# Reshaping a helical minibinder against flavodoxin

The target is a flavodoxin from Eubacteriales, possibly one domain of a longer protein. The site is a largely hydrophobic helix and its flanking loops, one of them rich in lysines.

Target sequence: MKDLVVYYSLEGNTRQAAERIAERLHADILQLQTVKEILKSKMKFFIGGMQATFGVCAKLKPLALNPEQYDRIILGTPVWAGKATPAVNAFLKKFNVKNKVTALFTLSGGGDNDKCVRYLKKKLAHLRTTVALADRNHPDASENERKLNGFVEELINGQ

Starting binder, 63 residues in three helices: SEREIREYQEEFPVLVERVRNDRAFLLYILDLLGLDPQISADELVRILERGFAPFIAELRRNQ

Co-folded model of the target and the binder:
């Protein structure tokens, strides 16, 4: 089975989780990068949340790997306004990858992703394995290691 | 945290001022949000204000 971890990360929380998951699965890893970002303040998170609310797709830089060549995609995103991010929206729209996305990990302030999972399951018919992780500044982040281990173990057993 | 929320509340007026006083920035934000480029600075500010209150409420819920 050829695994790919695909993620978007603005402040590094999702990247940190993605790198650990890819290492544990012996998977390739692909960072989604957007063209141009000029906001330099915490307002980037507010604007990002509004983008997510409006359902905007970001403009992506060219992908470093071809995601269509993989058997399973593990998708990672911060949760913005209860949804995935504009970069993830663009990835799912532009590439023929929806059937391959079977797993989702999310980063949020309080580690909640129920709404995000509901929205994504409408587009991702094979999404089965999910985990909600908390950003490192939140007290709930103490549970991240346990949750991540369970998530990875489920993926290993489900090959 | 209350400290994080206060930081957003302090930075939001700075964003608003820039929208009102910098036409290139106004157009940039309108494009980012997928909004009509003919929307005025005042109307964009109203849109941002309507989004900001629920954003702050969500941050408080997640404390």
């Amino acid at each position: 089975m050829k695994d790919l971890v695909v993620y978007y990360s603005l402040e590094g929380n999702t990247r940190q989780a993605a790198e650990r998951i890819a290492e544990r699965l012996h998977a390739d890893i692909l960072q989604l990068q957007t063209v141009k970002e000029i906001l330099k303040s915490k307002m980037k998170f507010f604007i990002g949340g509004m983008q997510a609310t409006f359902g905007v797709c970001a403009k992506l830089k060219p992908l470093a790997l071809n995601p269509e060549q993989y058997d399973r995609i593990i998708l990672g995103t911060p949760v913005w306004a209860g949804k995935a991010t504009p970069a993830v929206n663009a990835f799912l729209k532009k590439f023929n990858v929806k059937n391959k996305v079977t797993a989702l990990f999310t980063l949020s302030g309080g580690g909640d992703n129920d709404k995000c999972v509901r929205y994504l399951k409408k587009k991702l018919a094979h999404l089965r394995t999910t985990v909600a992780l908390a950003d490192r500044n939140h007290p709930d982040a103490s549970e991240n290691e346990r949750k991540l281990n369970g998530f990875v173990e489920e993926l290993i057993n489900g090959q | 945290s209350e400290r994080e929320i206060r930081e957003y509340q302090e930075e939001f007026p700075v964003l608003v001022e820039r929208v009102r006083n910098d036409r290139a920035f106004l157009l940039y934000i309108l494009d980012l949000l997928g909004l009509d480029p003919q929307i005025s600075a005042d109307e964009l500010v109203r849109i941002l204000e309507r989004g900001f209150a629920p954003f702050i409420a969500e941050l408080r819920r997640n404390q």

At the start, binder helix 1 lies against target Lys42, Met43 and Phe46. Helix 2 runs from target Ile38 and Leu39 to Gln51 and Phe54, and helix 3 covers target Phe46, Met50 and Phe54. All structures here are modelled, and the effects on binding are computed from them, not measured. Each mutant is compared with the reference, the best design up to that point.

## 1. G51Y

With G51Y, predicted binding improves. Binder Gly51, in helix 3, only grazes target Phe46, whereas the tyrosine rests against Phe46, Met50 and Phe54. The ring probably covers hydrophobic surface that glycine leaves bare. This mutant becomes the reference.

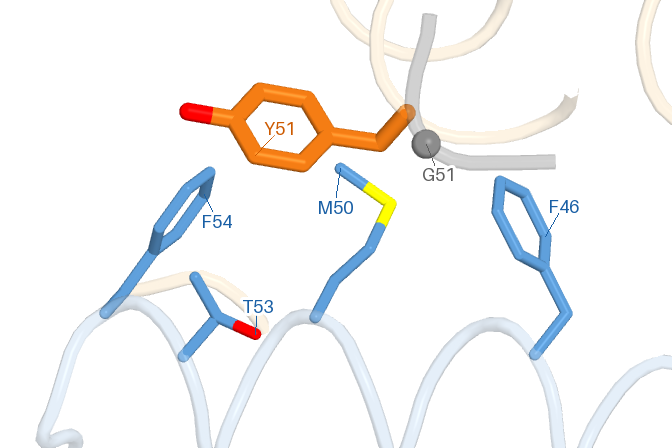
G51Y, with the old residue gray, the new one orange, and target Phe46, Met50, Thr53 and Phe54 blue. Only one of the repeated predictions is pictured each time, with dashes for its possible hydrogen bonds; the text follows the consensus of the predictions, so the two can differ.

## 2. L32R and G34Q

Set against L32R with G34Q, the reference has the predicted advantage. In helix 2, binder Arg32 keeps the backbone hydrogen bond to target Gln51 and adds a side-chain one, a salt bridge to Glu37 and contact with Ile47. In the binder's loop, Gln34 reaches target Val56 and the Cys57 backbone. However, binder Asp31 loses its salt bridge to target Lys36, and binder Tyr28 its bond to the Glu37 backbone, losses that may outweigh the gains.

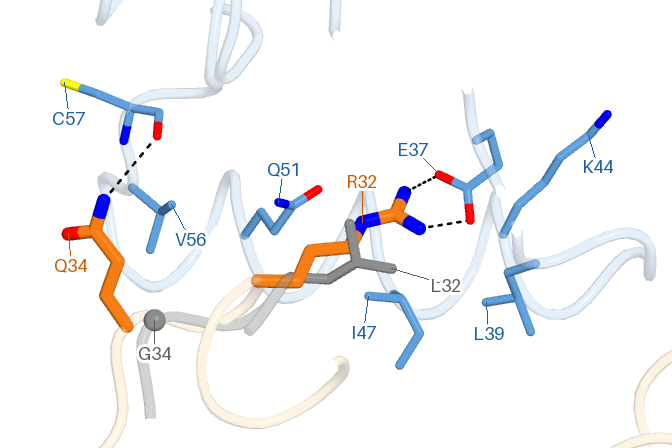
L32R and G34Q with target Glu37, Ile47, Gln51, Val56 and Cys57.

## 3. F12D and F25A

With F12D and F25A in place, the target is predicted to be engaged far less well. In the reference, binder Phe12 sits on target Met43 and Phe46, and binder Phe25 on target Leu39. The mutant has no reliable pose, plausibly because one change puts a charge against hydrophobic surface and the other removes a ring.

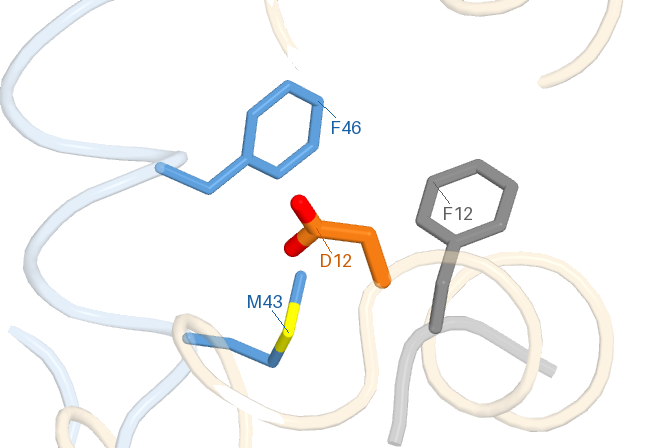
F12D laid onto the reference pose, beside target Met43 and Phe46.

## 4. E7D and F25S

In the E7D, F25S mutant, the modelled interaction is greatly weakened. Aspartate shortens binder Glu7, which pairs with target Lys42, and serine removes the ring that meets target Leu39. No dependable pose emerges. Both mutants lacking Phe25 fare badly, which suggests it matters, though neither isolates it.

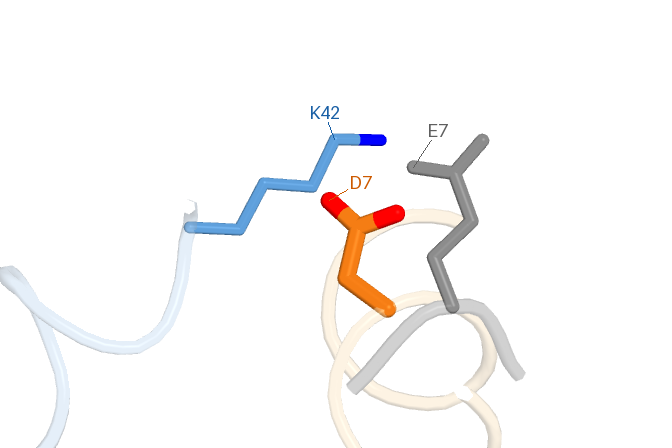
E7D superimposed on the reference pose, near target Lys42.

## 5. E4V and L15F

With E4V and L15F, predicted binding is essentially unaffected. In helix 1, binder Glu4 has no steady partner and valine only brushes target Lys42. Binder Phe15 keeps the leucine's contact with target Met43 but exchanges Phe46 for Leu39 and Ile47. It looks like an even trade, and the reference stays.

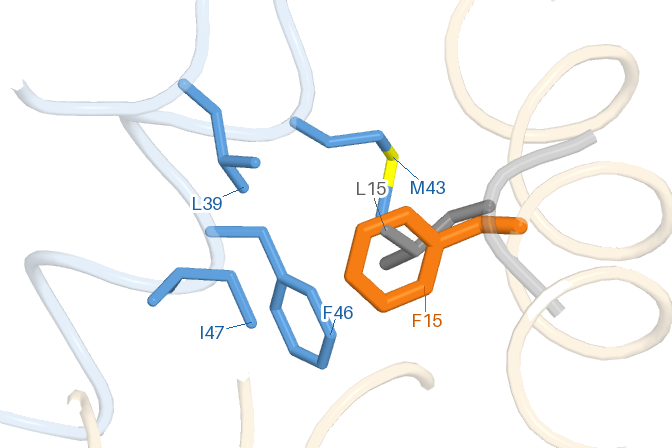
L15F among target Leu39, Met43, Phe46 and Ile47.

## 6. E11Q and L33F

Between E11Q with L33F and the reference, the computed advantage goes to the reference. Binder Gln11 adds target Lys42 to its Met43 contact, and binder Phe33 adds target Ile47 to Met50, Gln51 and Phe54. Meanwhile binder Leu15 leaves Met43. The bulkier ring may shift the fit, but the contacts do not settle the cause.

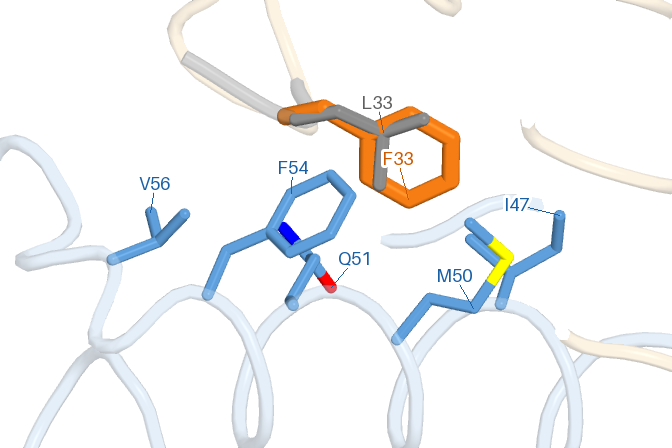
L33F with target Ile47, Met50, Gln51, Phe54 and Val56.

## 7. Y28D and L32R

With Y28D and L32R in place, predicted engagement is better than the reference's. Binder residue 28 gives up target Leu39 and the Glu37 backbone for a salt bridge with Lys36. Binder Arg32 takes over both vacated contacts and keeps its backbone bond to target Gln51, while helix 1 loses contacts with target Lys42.

The arginine lies close to the positive Lys36, so the new aspartate may offset that repulsion as well as making room. Both changes are carried forward.

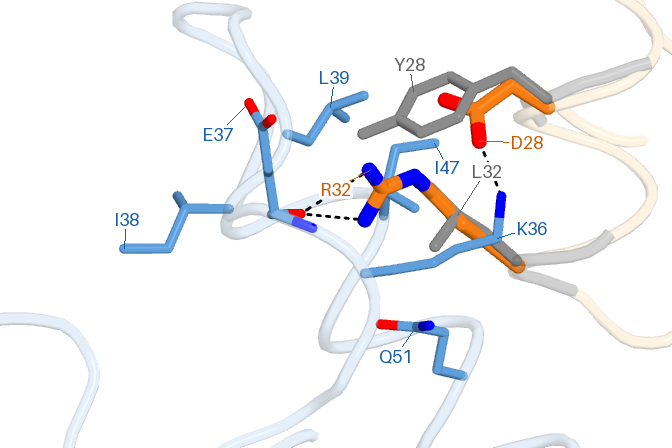
Y28D and L32R with target Lys36, Glu37, Leu39 and Gln51.

## 8. Y51E and F52H

In the Y51E, F52H mutant, the predicted interaction is much weaker. In the reference, these helix 3 rings together cover target Met43, Phe46, Met50 and Phe54. The mutant cannot be placed with confidence; a carboxylate and a polar imidazole are presumably costly to bury on so oily a patch.

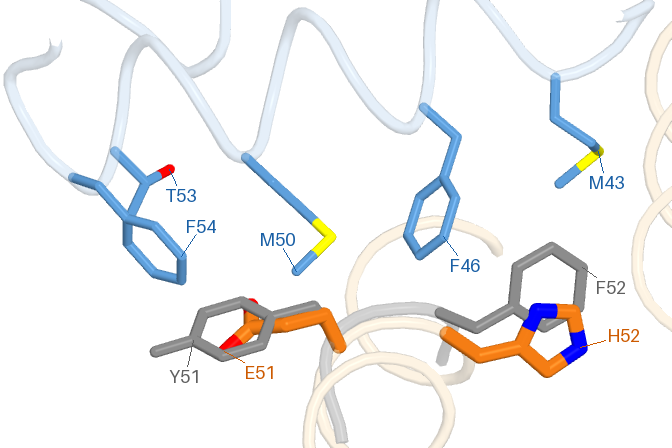
Y51E and F52H laid onto the reference pose, with target Met43, Phe46, Met50 and Phe54.

## 9. R32L and Y51H

With R32L and Y51H, computed binding suffers badly. Binder Leu32 meets target Ile38 and lacks the arginine's contacts with Lys36, Glu37 and Leu39. Binder His51 touches the same residues as the tyrosine, but with a smaller, more polar ring. Either change could account for the loss.

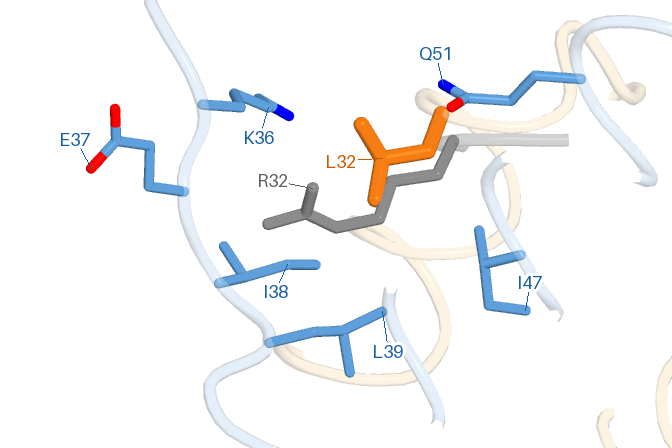
R32L beside target Lys36, Glu37, Ile38 and Leu39.

## 10. F12I, D28N and L48V

Against F12I, D28N and L48V together, the reference holds a large predicted advantage. Binder Phe12 and Leu48 normally flank target Phe46, and binder Asp28 pairs with target Lys36. The changes shrink both hydrophobic side chains and neutralize the acid. Each might hurt, but without a trustworthy pose the new contacts are unknown.

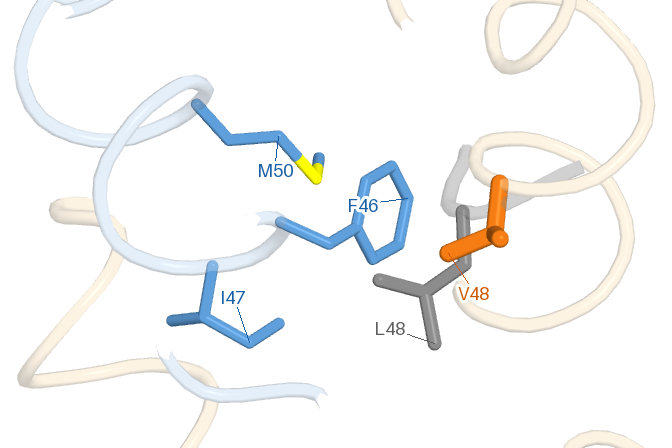
L48V superimposed on the reference pose, near target Phe46, Ile47 and Met50.

## 11. Y8F

With Y8F in place, the target is expected to be engaged far worse. Binder Tyr8, in helix 1, lies against target Met43, and the mutant yields no convincing pose. Only a hydroxyl is removed, and it has no modelled hydrogen bond to the target, so the contacts do not explain this result.

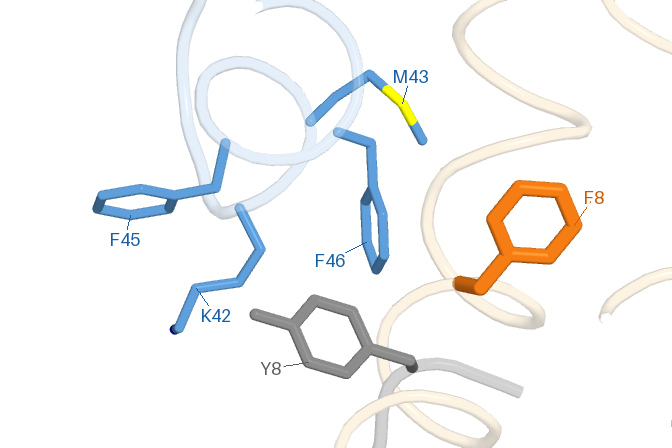
Y8F with target Lys42, Met43, Phe45 and Phe46.

## 12. I29L and D31Q

In the I29L, D31Q mutant, the computed interaction weakens sharply. Binder residue 29 moves from target Leu39 to Ile47. Binder Gln31 loses the aspartate's salt bridge to target Lys36, and binder Arg32 leaves that lysine too. Helix 2 appears to lose much of its hold on the target loop.

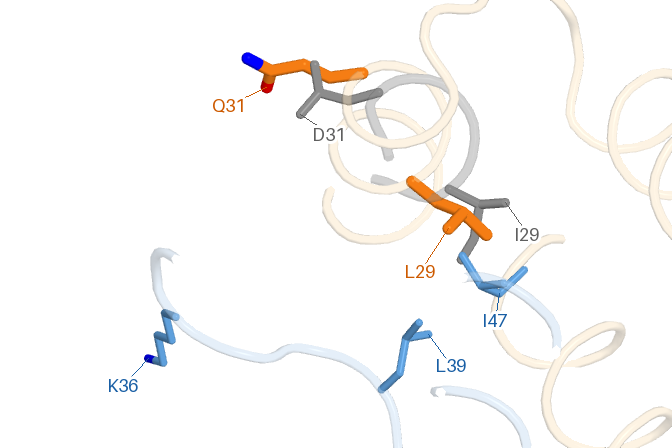
I29L and D31Q with target Lys36, Leu39 and Ile47.

## 13. N62H

N62H leaves predicted binding about the same. At the end of helix 3, the backbone hydrogen bond to target His138 disappears, so it seems dispensable. Elsewhere, contacts around target Phe46 reshuffle and binder Tyr51 gains a bond to the backbone of target Gly49. The change is not kept.

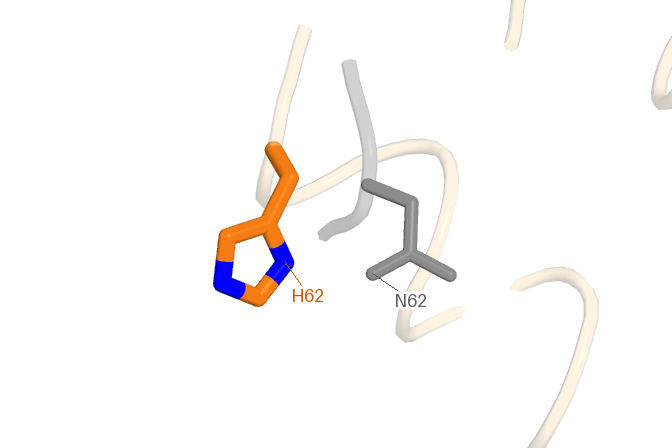
N62H, with the old binder laid onto the new pose and no target residue near enough to draw.

## 14. D28V and G34A

Comparing D28V plus G34A with the reference, the prediction strongly favors the reference. Binder Val28 touches target Ile38 instead of pairing with Lys36, and binder Asp31 loses its bridge to the lysine as well. Binder Ala34, like glycine, merely skims target Val56, which makes the lost acid the likelier cause.

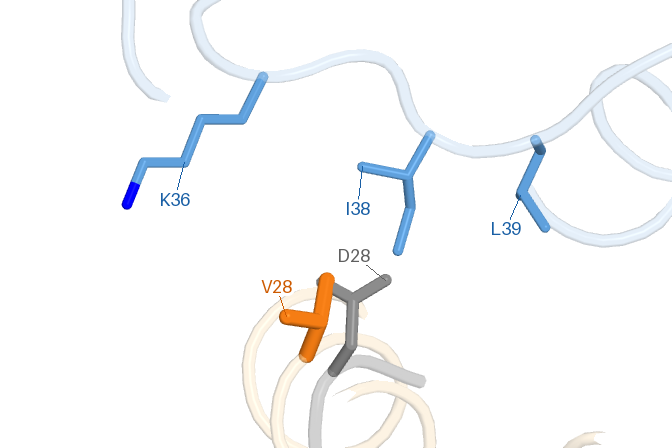
D28V beside target Lys36, Ile38 and Leu39.

## 15. R23E, R32L and Y51G

With R23E, R32L and Y51G in place, modelled engagement is far poorer. Binder residue 23 has no steady target contact in either form. The other changes restore starting residues: Leu32 lets go of target Lys36, Glu37 and Leu39, and Gly51 leaves target Met50 and Phe54. These reversions probably explain the drop.

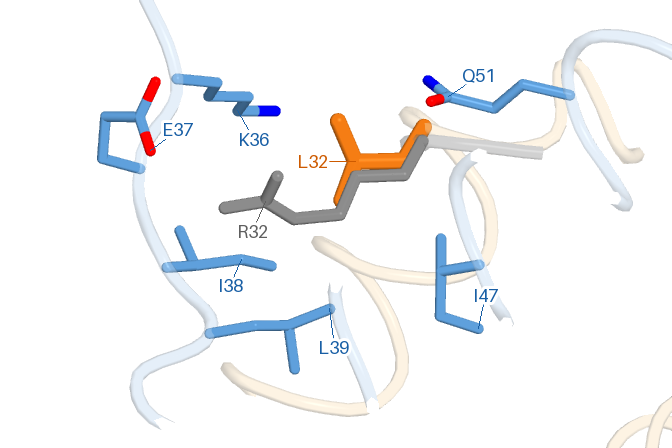
R32L with target Lys36, Glu37, Ile38, Leu39 and Gln51.

## 16. Y8F, L15F and G34Q

In the Y8F, L15F, G34Q mutant, the predicted interaction is strengthened. Binder Phe8 keeps target Met43 and adds Phe46, while binder Phe15 keeps Met43 and trades Phe46 for Ser41 and Ile47. Binder Gln34 lies against target Val56, which glycine hardly reaches, and hydrogen-bonds to the Cys57 backbone.

Each change has already appeared in a mutant that brought no gain, so context seems decisive; perhaps the two rings settle around Met43 together. All three are carried forward.

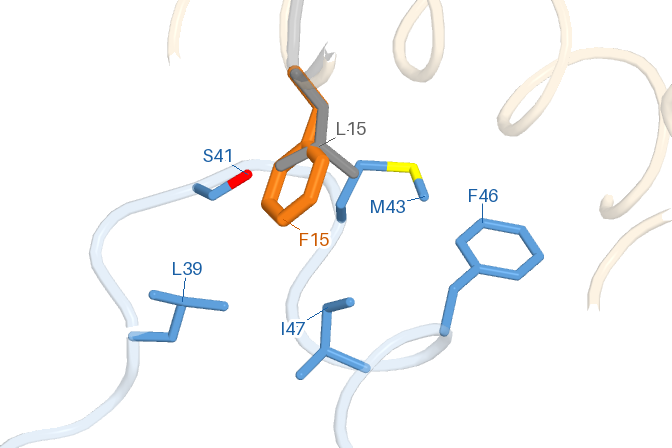
L15F with target Leu39, Ser41, Met43, Phe46 and Ile47.

## 17. E4I and R32I

With E4I and R32I, predicted binding suffers heavily. Binder Ile4 makes fuller contact with target Phe46 than glutamate does. Binder Ile32, however, meets target Ile38 in place of Lys36, Glu37 and Leu39. An aliphatic side chain cannot donate the arginine's hydrogen bond, which is probably part of the cost.

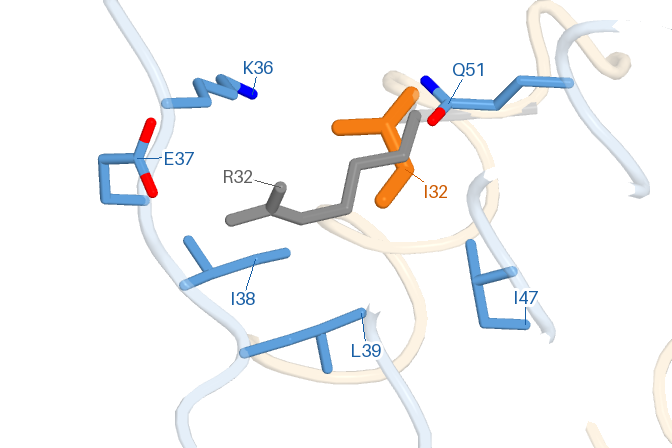
R32I beside target Lys36, Glu37, Ile38 and Leu39.

## 18. R32L, Q34P and L59M

Against R32L, Q34P and L59M, the reference has a wide computed advantage. Binder Leu32 again shifts to target Ile38. Binder Pro34 keeps target Val56 but loses the Cys57 hydrogen bond, and binder Leu33 comes away from target Gln51 and Phe54, possibly because proline constrains the loop. Binder residue 59 has no steady contact before or after.

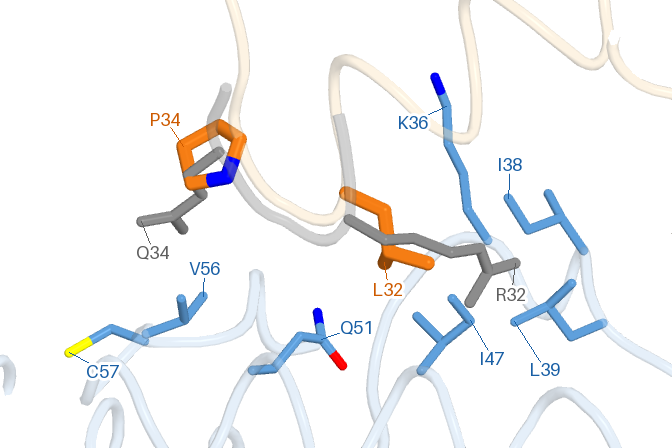
R32L and Q34P with target Lys36, Ile38, Gln51, Val56 and Cys57.

## The best design and what the target wants

The best design is mutant 16, which carries Y8F, L15F, Y28D, L32R, G34Q and G51Y. It is predicted to bind far better than the start, with a confidently modelled interface.

Final sequence: SEREIREFQEEFPVFVERVRNDRAFLLDILDRLQLDPQISADELVRILERYFAPFIAELRRNQ

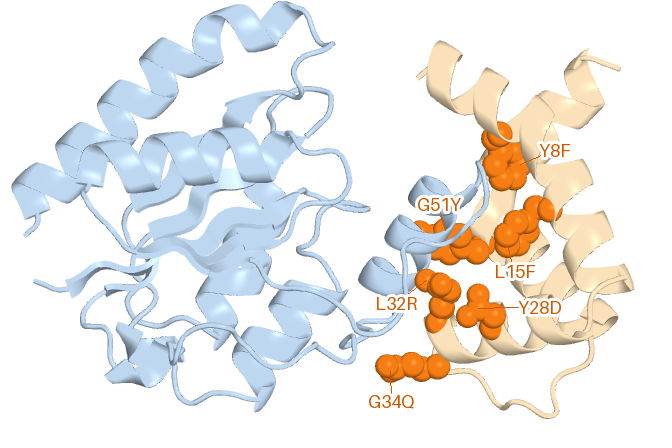
The final complex, with the target pale blue, the binder pale orange and side chains that differ from the start as orange spheres.

The predictions favor large hydrophobic side chains over the target helix. Binder Phe8, Phe12 and Phe15 surround target Met43, while binder Leu33, Leu48, Tyr51, Phe52 and Phe55 cover target Phe46, Met50 and Phe54. Tyrosine at 51 is the only gain traced to a single change. Phenylalanine at 8 is favored alongside Phe15 and Gln34, but strongly disfavored alone.

At the target's loops, the predictions favor complementary charge and hydrogen bonds to backbone. Binder Asp28 and Asp31 pair with target Lys36, and binder Phe25 and Ile29 rest on target Leu39. Long donors at binder positions 32 and 34 reach the backbones of target Glu37 and Cys57, with Arg32 favored in the company of Asp28.

The predictions argue against small or polar replacements on the hydrophobic face, neutral residues at binder positions 28 and 31, and aliphatic replacements for Arg32, although all of this evidence comes from combined changes. Extra contacts alone do not ensure better predicted binding, since a new side chain can displace those its neighbors already make.